Interviewer: The target is a glutaredoxin domain-containing protein from Candidatus Thiodiazotropha taylori.

Target sequence: MKKIIFLLLISYGAFQWYTASYGEHSGEQTKTPNKLIMYSLTTCGYCKQKVKQLNKENIKFTEYFIDTDKDKMDELNSKLINAGFKPQRYGTPIFDVHGVMLPNNPDMSLIKARLNKEHL

Starting nanobody: EVQLVESGGGLVQPGGSLRLSCAASGFTFSSAIMAWFRQAPGKEREGVSGILTSSGSTYYADSVKGRFTISSDNAKNTVYLQMNSLRPEDTAVYYCARLENLITDGGPSDDFDYWGKGTLVTVSS

Backbone model:
Amino acid sequence: MKKIIFLLLISYGAFQWYTASYGEHSGEQTKTPNKLIMYSLTTCGYCKQKVKQLNKENIKFTEYFIDTDKDKMDELNSKLINAGFKPQRYGTPIFDVHGVMLPNNPDMSLIKARLNKEHL
Amino acid sequence: EVQLVESGGGLVQPGGSLRLSCAASGFTFSSAIMAWFRQAPGKEREGVSGILTSSGSTYYADSVKGRFTISSDNAKNTVYLQMNSLRPEDTAVYYCARLENLITDGGPSDDFDYWGKGTLVTVSS
């Protein structure tokens, strides 16, 4: 009786260790929204120009189109308000650089300065 | 049709409290950007507080932080502004406003899409 319980506890502990190890260490996650995120409108000329600039400098980013993705629109709204931006209209593109919100088509120099501070 | 109806204004002594209500209709309230503005006589209209009804995230102007509390009741389609420790400089017409989207392909703007008629708050002894 005690030997059977002991073996079950060892198996359970190994299973927990295995799931914790692999659940936390799966390689590059397919969605890493906290690096560099760009929120865009599909009709935004500044957004298209910014994409060209980012690509020219070989800077990785994730782009979301909030005019076609309501969940991402709600996400952006929450990020702005939680970051202390007052409720008003903001121009696109809007960047999230490691949780720091940069609205109103920030210059490439500002985006790069925030990225380099985190050694990306 | 979007409608915003404010209530709860009145005359109150300095240090007193009031609760404003904004009953909303004609849009999906559970995912709205709602705000309170105020305009004192001879002054520009200014933002007081805002809320995202979906997440409960809130914003307060520095002049009202710690004294005013915005909240929503999504079941009643209503936004509230609890105003405590009122001062004479809080005297204004208070407007409920709704913004459809924080985001534009134009320049930044503080215009909201829909406005209530306002409710008067007078803080005077």

Designer: Every structure and outcome here is computed, with a model's assessment of the interface standing in for measurement.

Interviewer: The first candidate is Y59W/D111P, numbering sequentially along each chain. What do those residues touch?

Designer: Tyr59, in CDR2, lies against the target's Gly84–Pro87 loop, while Asp111, in CDR3, grazes its Arg89. Predicted affinity falls. Trp59 hydrogen-bonds to the Gly84 backbone but loses Phe85, and binder Ser109 loses its backbone bond to Arg89, perhaps because proline bends CDR3.

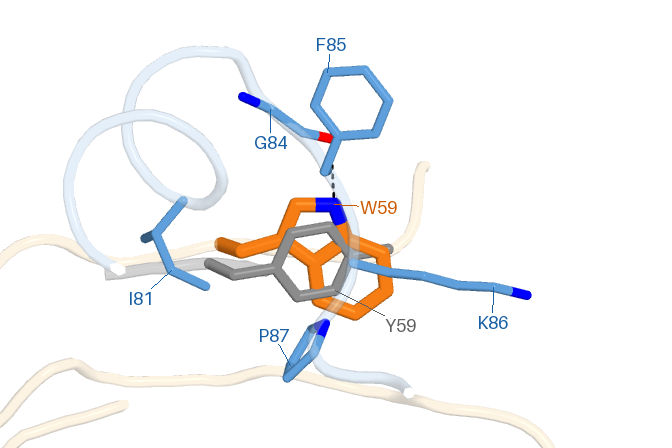
Y59W beside target Ile81 and Gly84–Pro87, with the old side chain gray, the new orange and the target blue. In every panel, a dashed line is a polar contact in that particular model; the text counts only contacts that most of the models share.

Interviewer: What about S109A, also in CDR3?

Designer: Ser109 rests on target Arg89 and bonds to it backbone to backbone. The candidate is much less likely to bind, by the model. Alanine keeps the bond but not the packing, suggesting that a polar side chain helps beside this arginine.

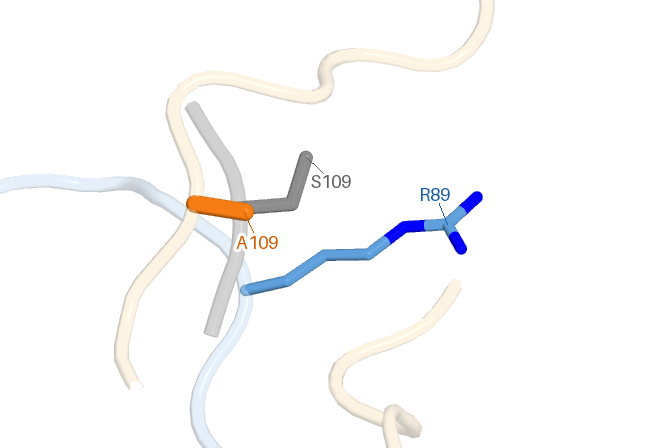
S109A next to target Arg89.

Interviewer: And S57P/T104I?

Designer: Ser57, in CDR2, touches target Ile81 and hydrogen-bonds to Asn82. Thr104, in CDR3, lies against target Arg89 and pairs backbones with Tyr90. This is predicted to bind far worse. Ile104 preserves those contacts, while Pro57 meets the target helix without the hydrogen bond. That loss may matter, though both replacements remove a hydroxyl.

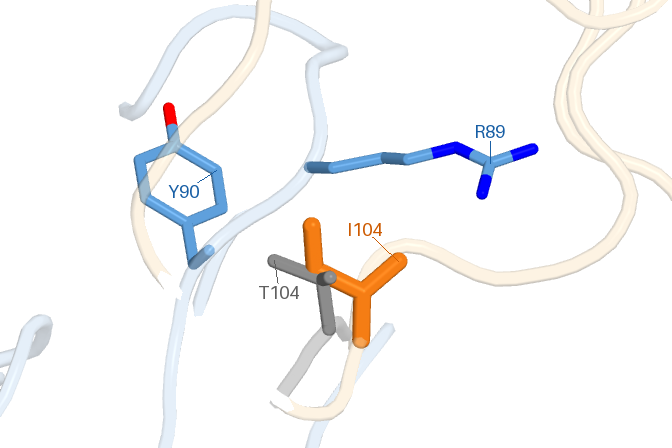
T104I by target Arg89 and Tyr90, with the old binder overlaid on the new pose.

Interviewer: How does N101I/I103M fare?

Designer: In CDR3, Asn101 contacts target Met73, and Ile103 sits against Ile66 and Leu76. Predicted affinity falls sharply. Ile101 still reaches Met73, but Met103 only brushes the target, and binder Leu52 and Leu102 lose Ile81. Flexible methionine may fill this hydrophobic patch poorly.

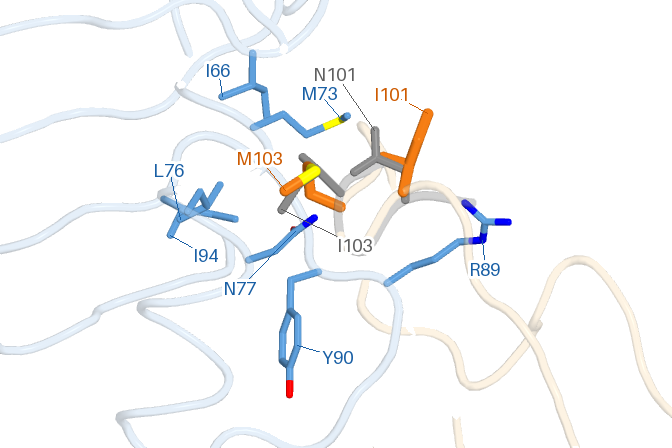
N101I/I103M among target residues including Ile66, Met73 and Leu76.

Interviewer: Next comes G50P/D105R.

Designer: Gly50, in CDR2, hardly reaches target Pro87, and Asp105, in CDR3, skims Leu41 and Thr43. The pair is predicted to diminish binding greatly, and the model cannot place the nanobody reliably. Proline could distort its strand, or arginine could be repelled by target Arg89, but the contacts cannot tell us.

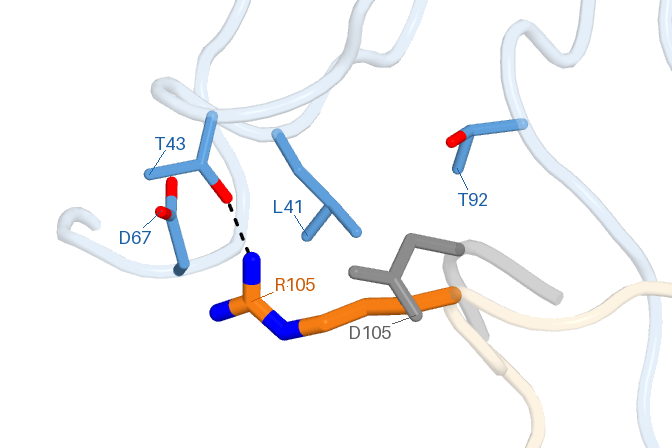
D105R near target Leu41, Thr43, Asp67 and Thr92.

Interviewer: What happens with L102I/S109A?

Designer: CDR3's Leu102 nestles among target Asn77, Ile81 and Pro87 and bonds to the Tyr90 backbone, while Ser109 holds Arg89. It is far inferior by the score, with no dependable binding geometry. S109A already does badly alone, so isoleucine's share is unclear.

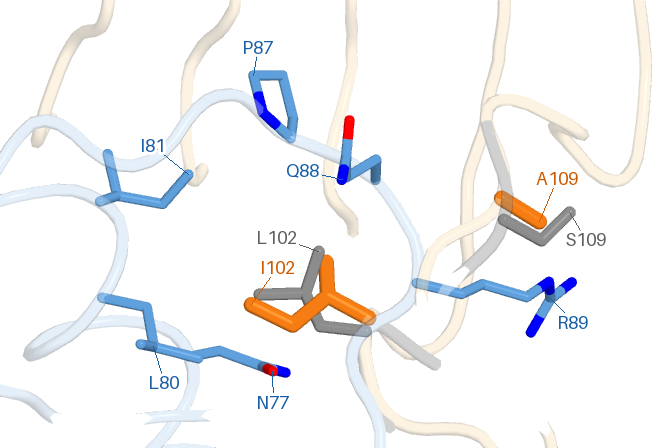
L102I/S109A with target residues including Asn77, Ile81, Pro87 and Arg89.

Interviewer: And L52F/D113S?

Designer: Leu52, in CDR2, leans on the target helix at Asn77, Ser78 and Ile81. Asp113, in CDR3, forms a salt bridge with target Arg89. This is predicted to bind much worse, and the complex is too uncertain to read. Serine cannot supply the charge, and phenylalanine may crowd the helix.

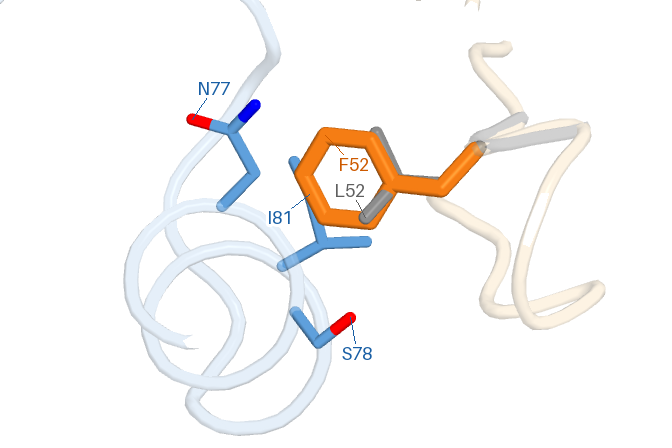
L52F by target Asn77, Ser78 and Ile81, with the variant overlaid on the earlier design's pose.

Interviewer: Where do the replacements P108G/F112L sit?

Designer: Both are in CDR3, with Pro108 against target Asn104 and Phe112 against Pro87. The candidate is less likely to bind, by the model. Neither new residue keeps a steady contact, and binder Leu99 loses Gln88 and Arg89. Removing both rings plausibly loosens the loop.

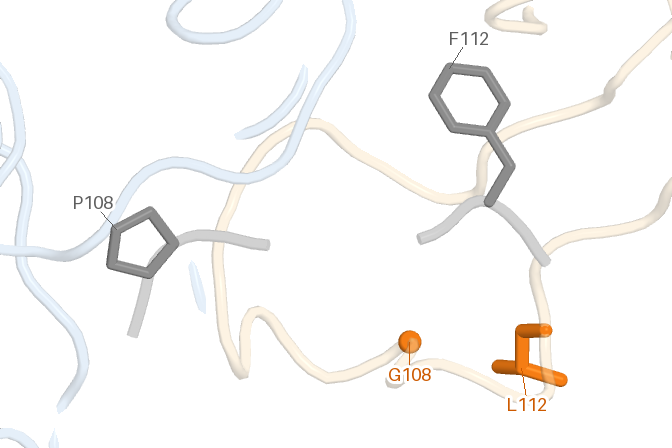
P108G/F112L, with the old binder overlaid on the new pose and no target residue close enough to draw.

Interviewer: What of L102F/T104S?

Designer: Leu102 sits among target Asn77, Ile81 and Pro87, Thr104 lies on Arg89, and both bond to the Tyr90 backbone. Predicted affinity falls. The bonds survive and Phe102 adds packing on Leu80 and Tyr90, although binder Ser57 loses Ile81. The contacts offer no clear explanation.

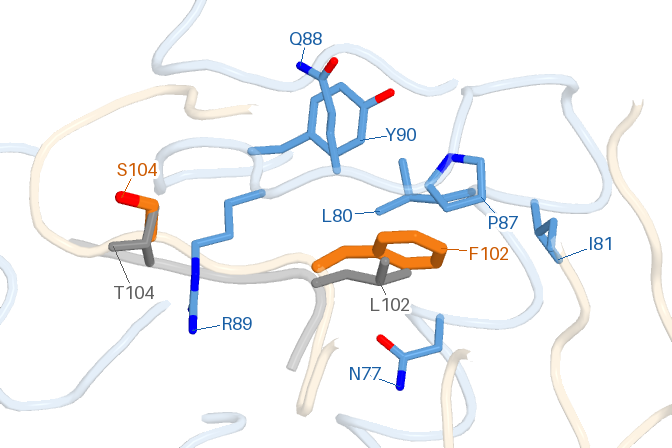
L102F/T104S amid target residues including Leu80, Ile81, Arg89 and Tyr90.

Interviewer: Then F112Y, on its own?

Designer: Phe112 rests on target Pro87. The replacement is predicted to boost binding, and this candidate takes over from the starting design as the reference. Tyrosine keeps the ring contact and adds a hydrogen bond to the Pro87 backbone, while binder Asp110 gains Gln88. The hydroxyl probably anchors a ring that already fits.

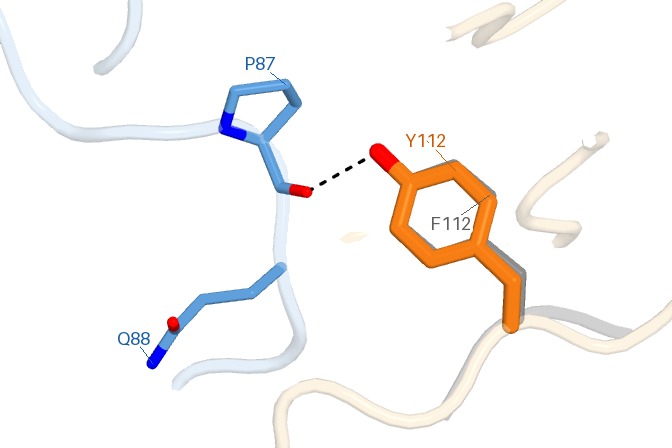
F112Y beside target Pro87 and Gln88.

Interviewer: From there, S31F/Y112E?

Designer: Ser31, in CDR1, only just reaches target Lys70, and Tyr112 holds Pro87. This is far inferior by the score, with no trustworthy placement. Glutamate lacks the ring that seems to suit Pro87, though the bulky Phe31 may contribute.

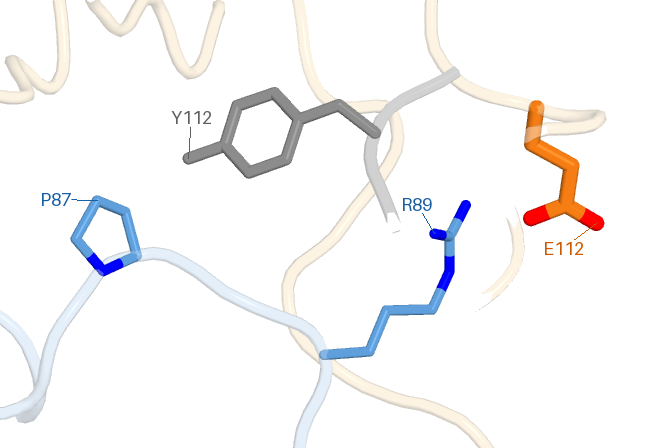
Y112E near target Pro87 and Arg89, with the variant overlaid on the earlier design's pose.

Interviewer: How about I103F/S109D?

Designer: Ile103 contacts target Ile66 and Leu76, and Ser109 lies along Arg89. Predicted affinity rises, so both replacements join Tyr112 in the reference. Phe103 spans target Leu41, Ile66 and Met73, while Asp109 retains serine's contacts and adds a salt bridge to Arg89. Broader hydrophobic coverage and charge pairing could each help.

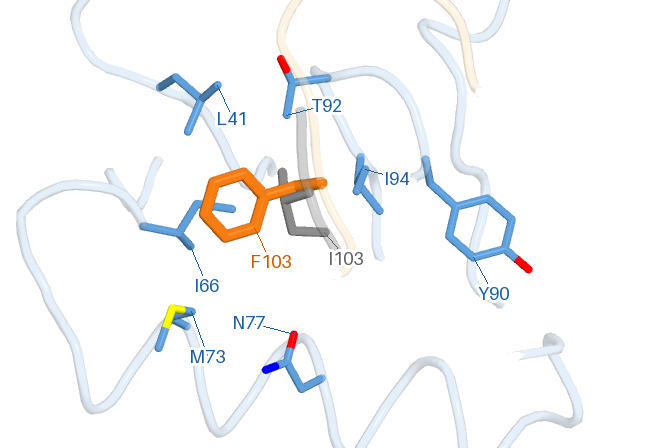
I103F among target residues including Leu41, Ile66 and Met73.

Interviewer: What does L99F do?

Designer: Leu99, in CDR3, lies against target Gln88 and Arg89. The candidate is predicted to bind far worse. Phe99 trades Arg89 for Pro87, binder Thr104 loses its bonding to target Thr92, and binder Pro108 leaves target Asn104. The larger ring apparently shifts how CDR3 sits.

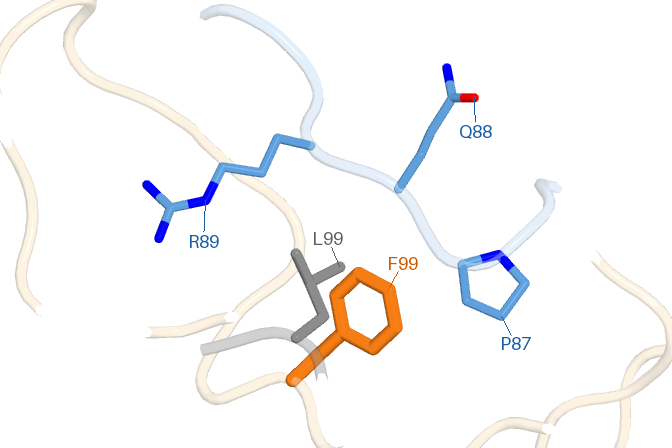
L99F against target Pro87, Gln88 and Arg89.

Interviewer: And F103I/D109G?

Designer: Phe103 covers target Leu41, Ile66 and Met73, and Asp109 pairs with Arg89. This is inferior to the reference by the score. Ile103 reaches Leu76 but gives up Leu41, and Gly109 keeps only the backbone bond. Either loss could be responsible, since both positions again change together.

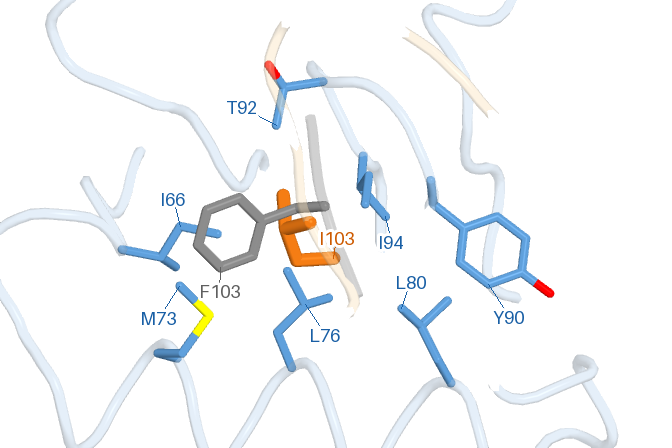
F103I with target residues including Ile66, Met73 and Leu76.

Interviewer: What about N101S/T104Q?

Designer: In the reference, Asn101 merely grazes target Met73, Gln88 and Arg89. Thr104 lies on Arg89 and pairs backbones with Tyr90 and Thr92. The candidate is more likely to bind, by the model, and becomes the reference. Ser101 stays peripheral, Gln104 keeps the backbone pairing, and binder Asp105 gains target Cys44. Yet Asp109 loses its salt bridge, so the contacts do not readily explain the gain.

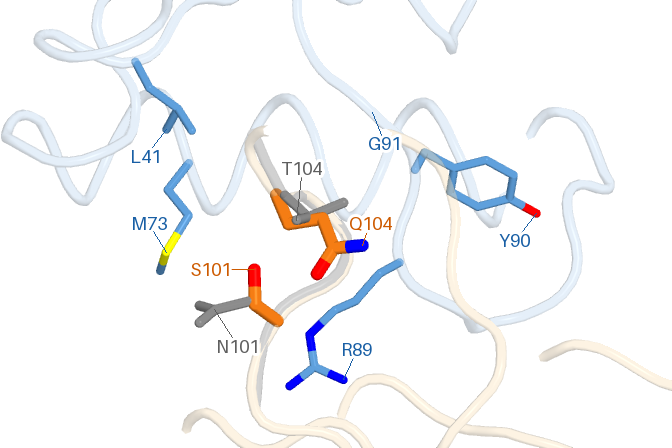
N101S/T104Q near target residues including Met73, Arg89 and Tyr90.

Interviewer: Which design is best overall?

Designer: That one, carrying N101S/I103F/T104Q/S109D/F112Y. It is predicted to bind far better than the start, with a confidently modelled interface.

Final nanobody: EVQLVESGGGLVQPGGSLRLSCAASGFTFSSAIMAWFRQAPGKEREGVSGILTSSGSTYYADSVKGRFTISSDNAKNTVYLQMNSLRPEDTAVYYCARLESLFQDGGPDDDYDYWGKGTLVTVSS

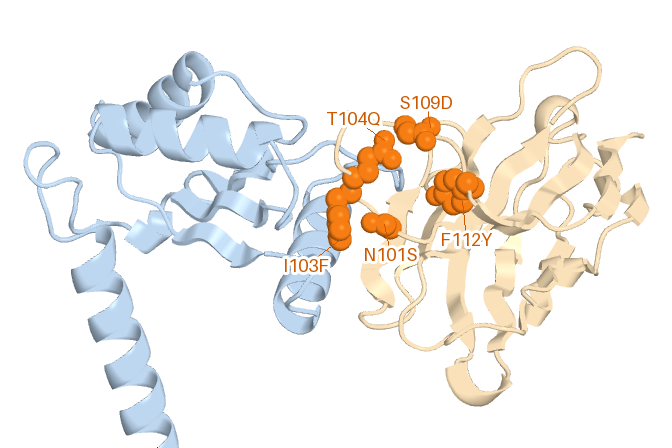
The final complex, with the target pale blue, the binder pale orange and side chains that differ from the start as orange spheres.

Interviewer: So what does this target want?

Designer: The predictions favor a CDR3 that follows the target's Pro87–Thr92 loop, with backbone bonds from binder positions 102, 104 and 109 and acidic Asp113 beside target Arg89. They favor leucine at 99 and tyrosine at 112, both supported by single replacements, and a polar side chain at 109, though its salt bridge seems dispensable.

With less certainty, they favor leucine at 102, phenylalanine at 103 on the hydrophobic patch, proline at 108, and serine at 101 together with glutamine at 104. In CDR2, Leu52 and Ser57 hold the target helix around Ile81, and Tyr59 covers the loop beyond it.

Avoid phenylalanine at 99 and alanine at 109. Be wary of new prolines, extra bulk at 52, 59 or 102, and losing the ring at 112, although those warnings all come from paired replacements.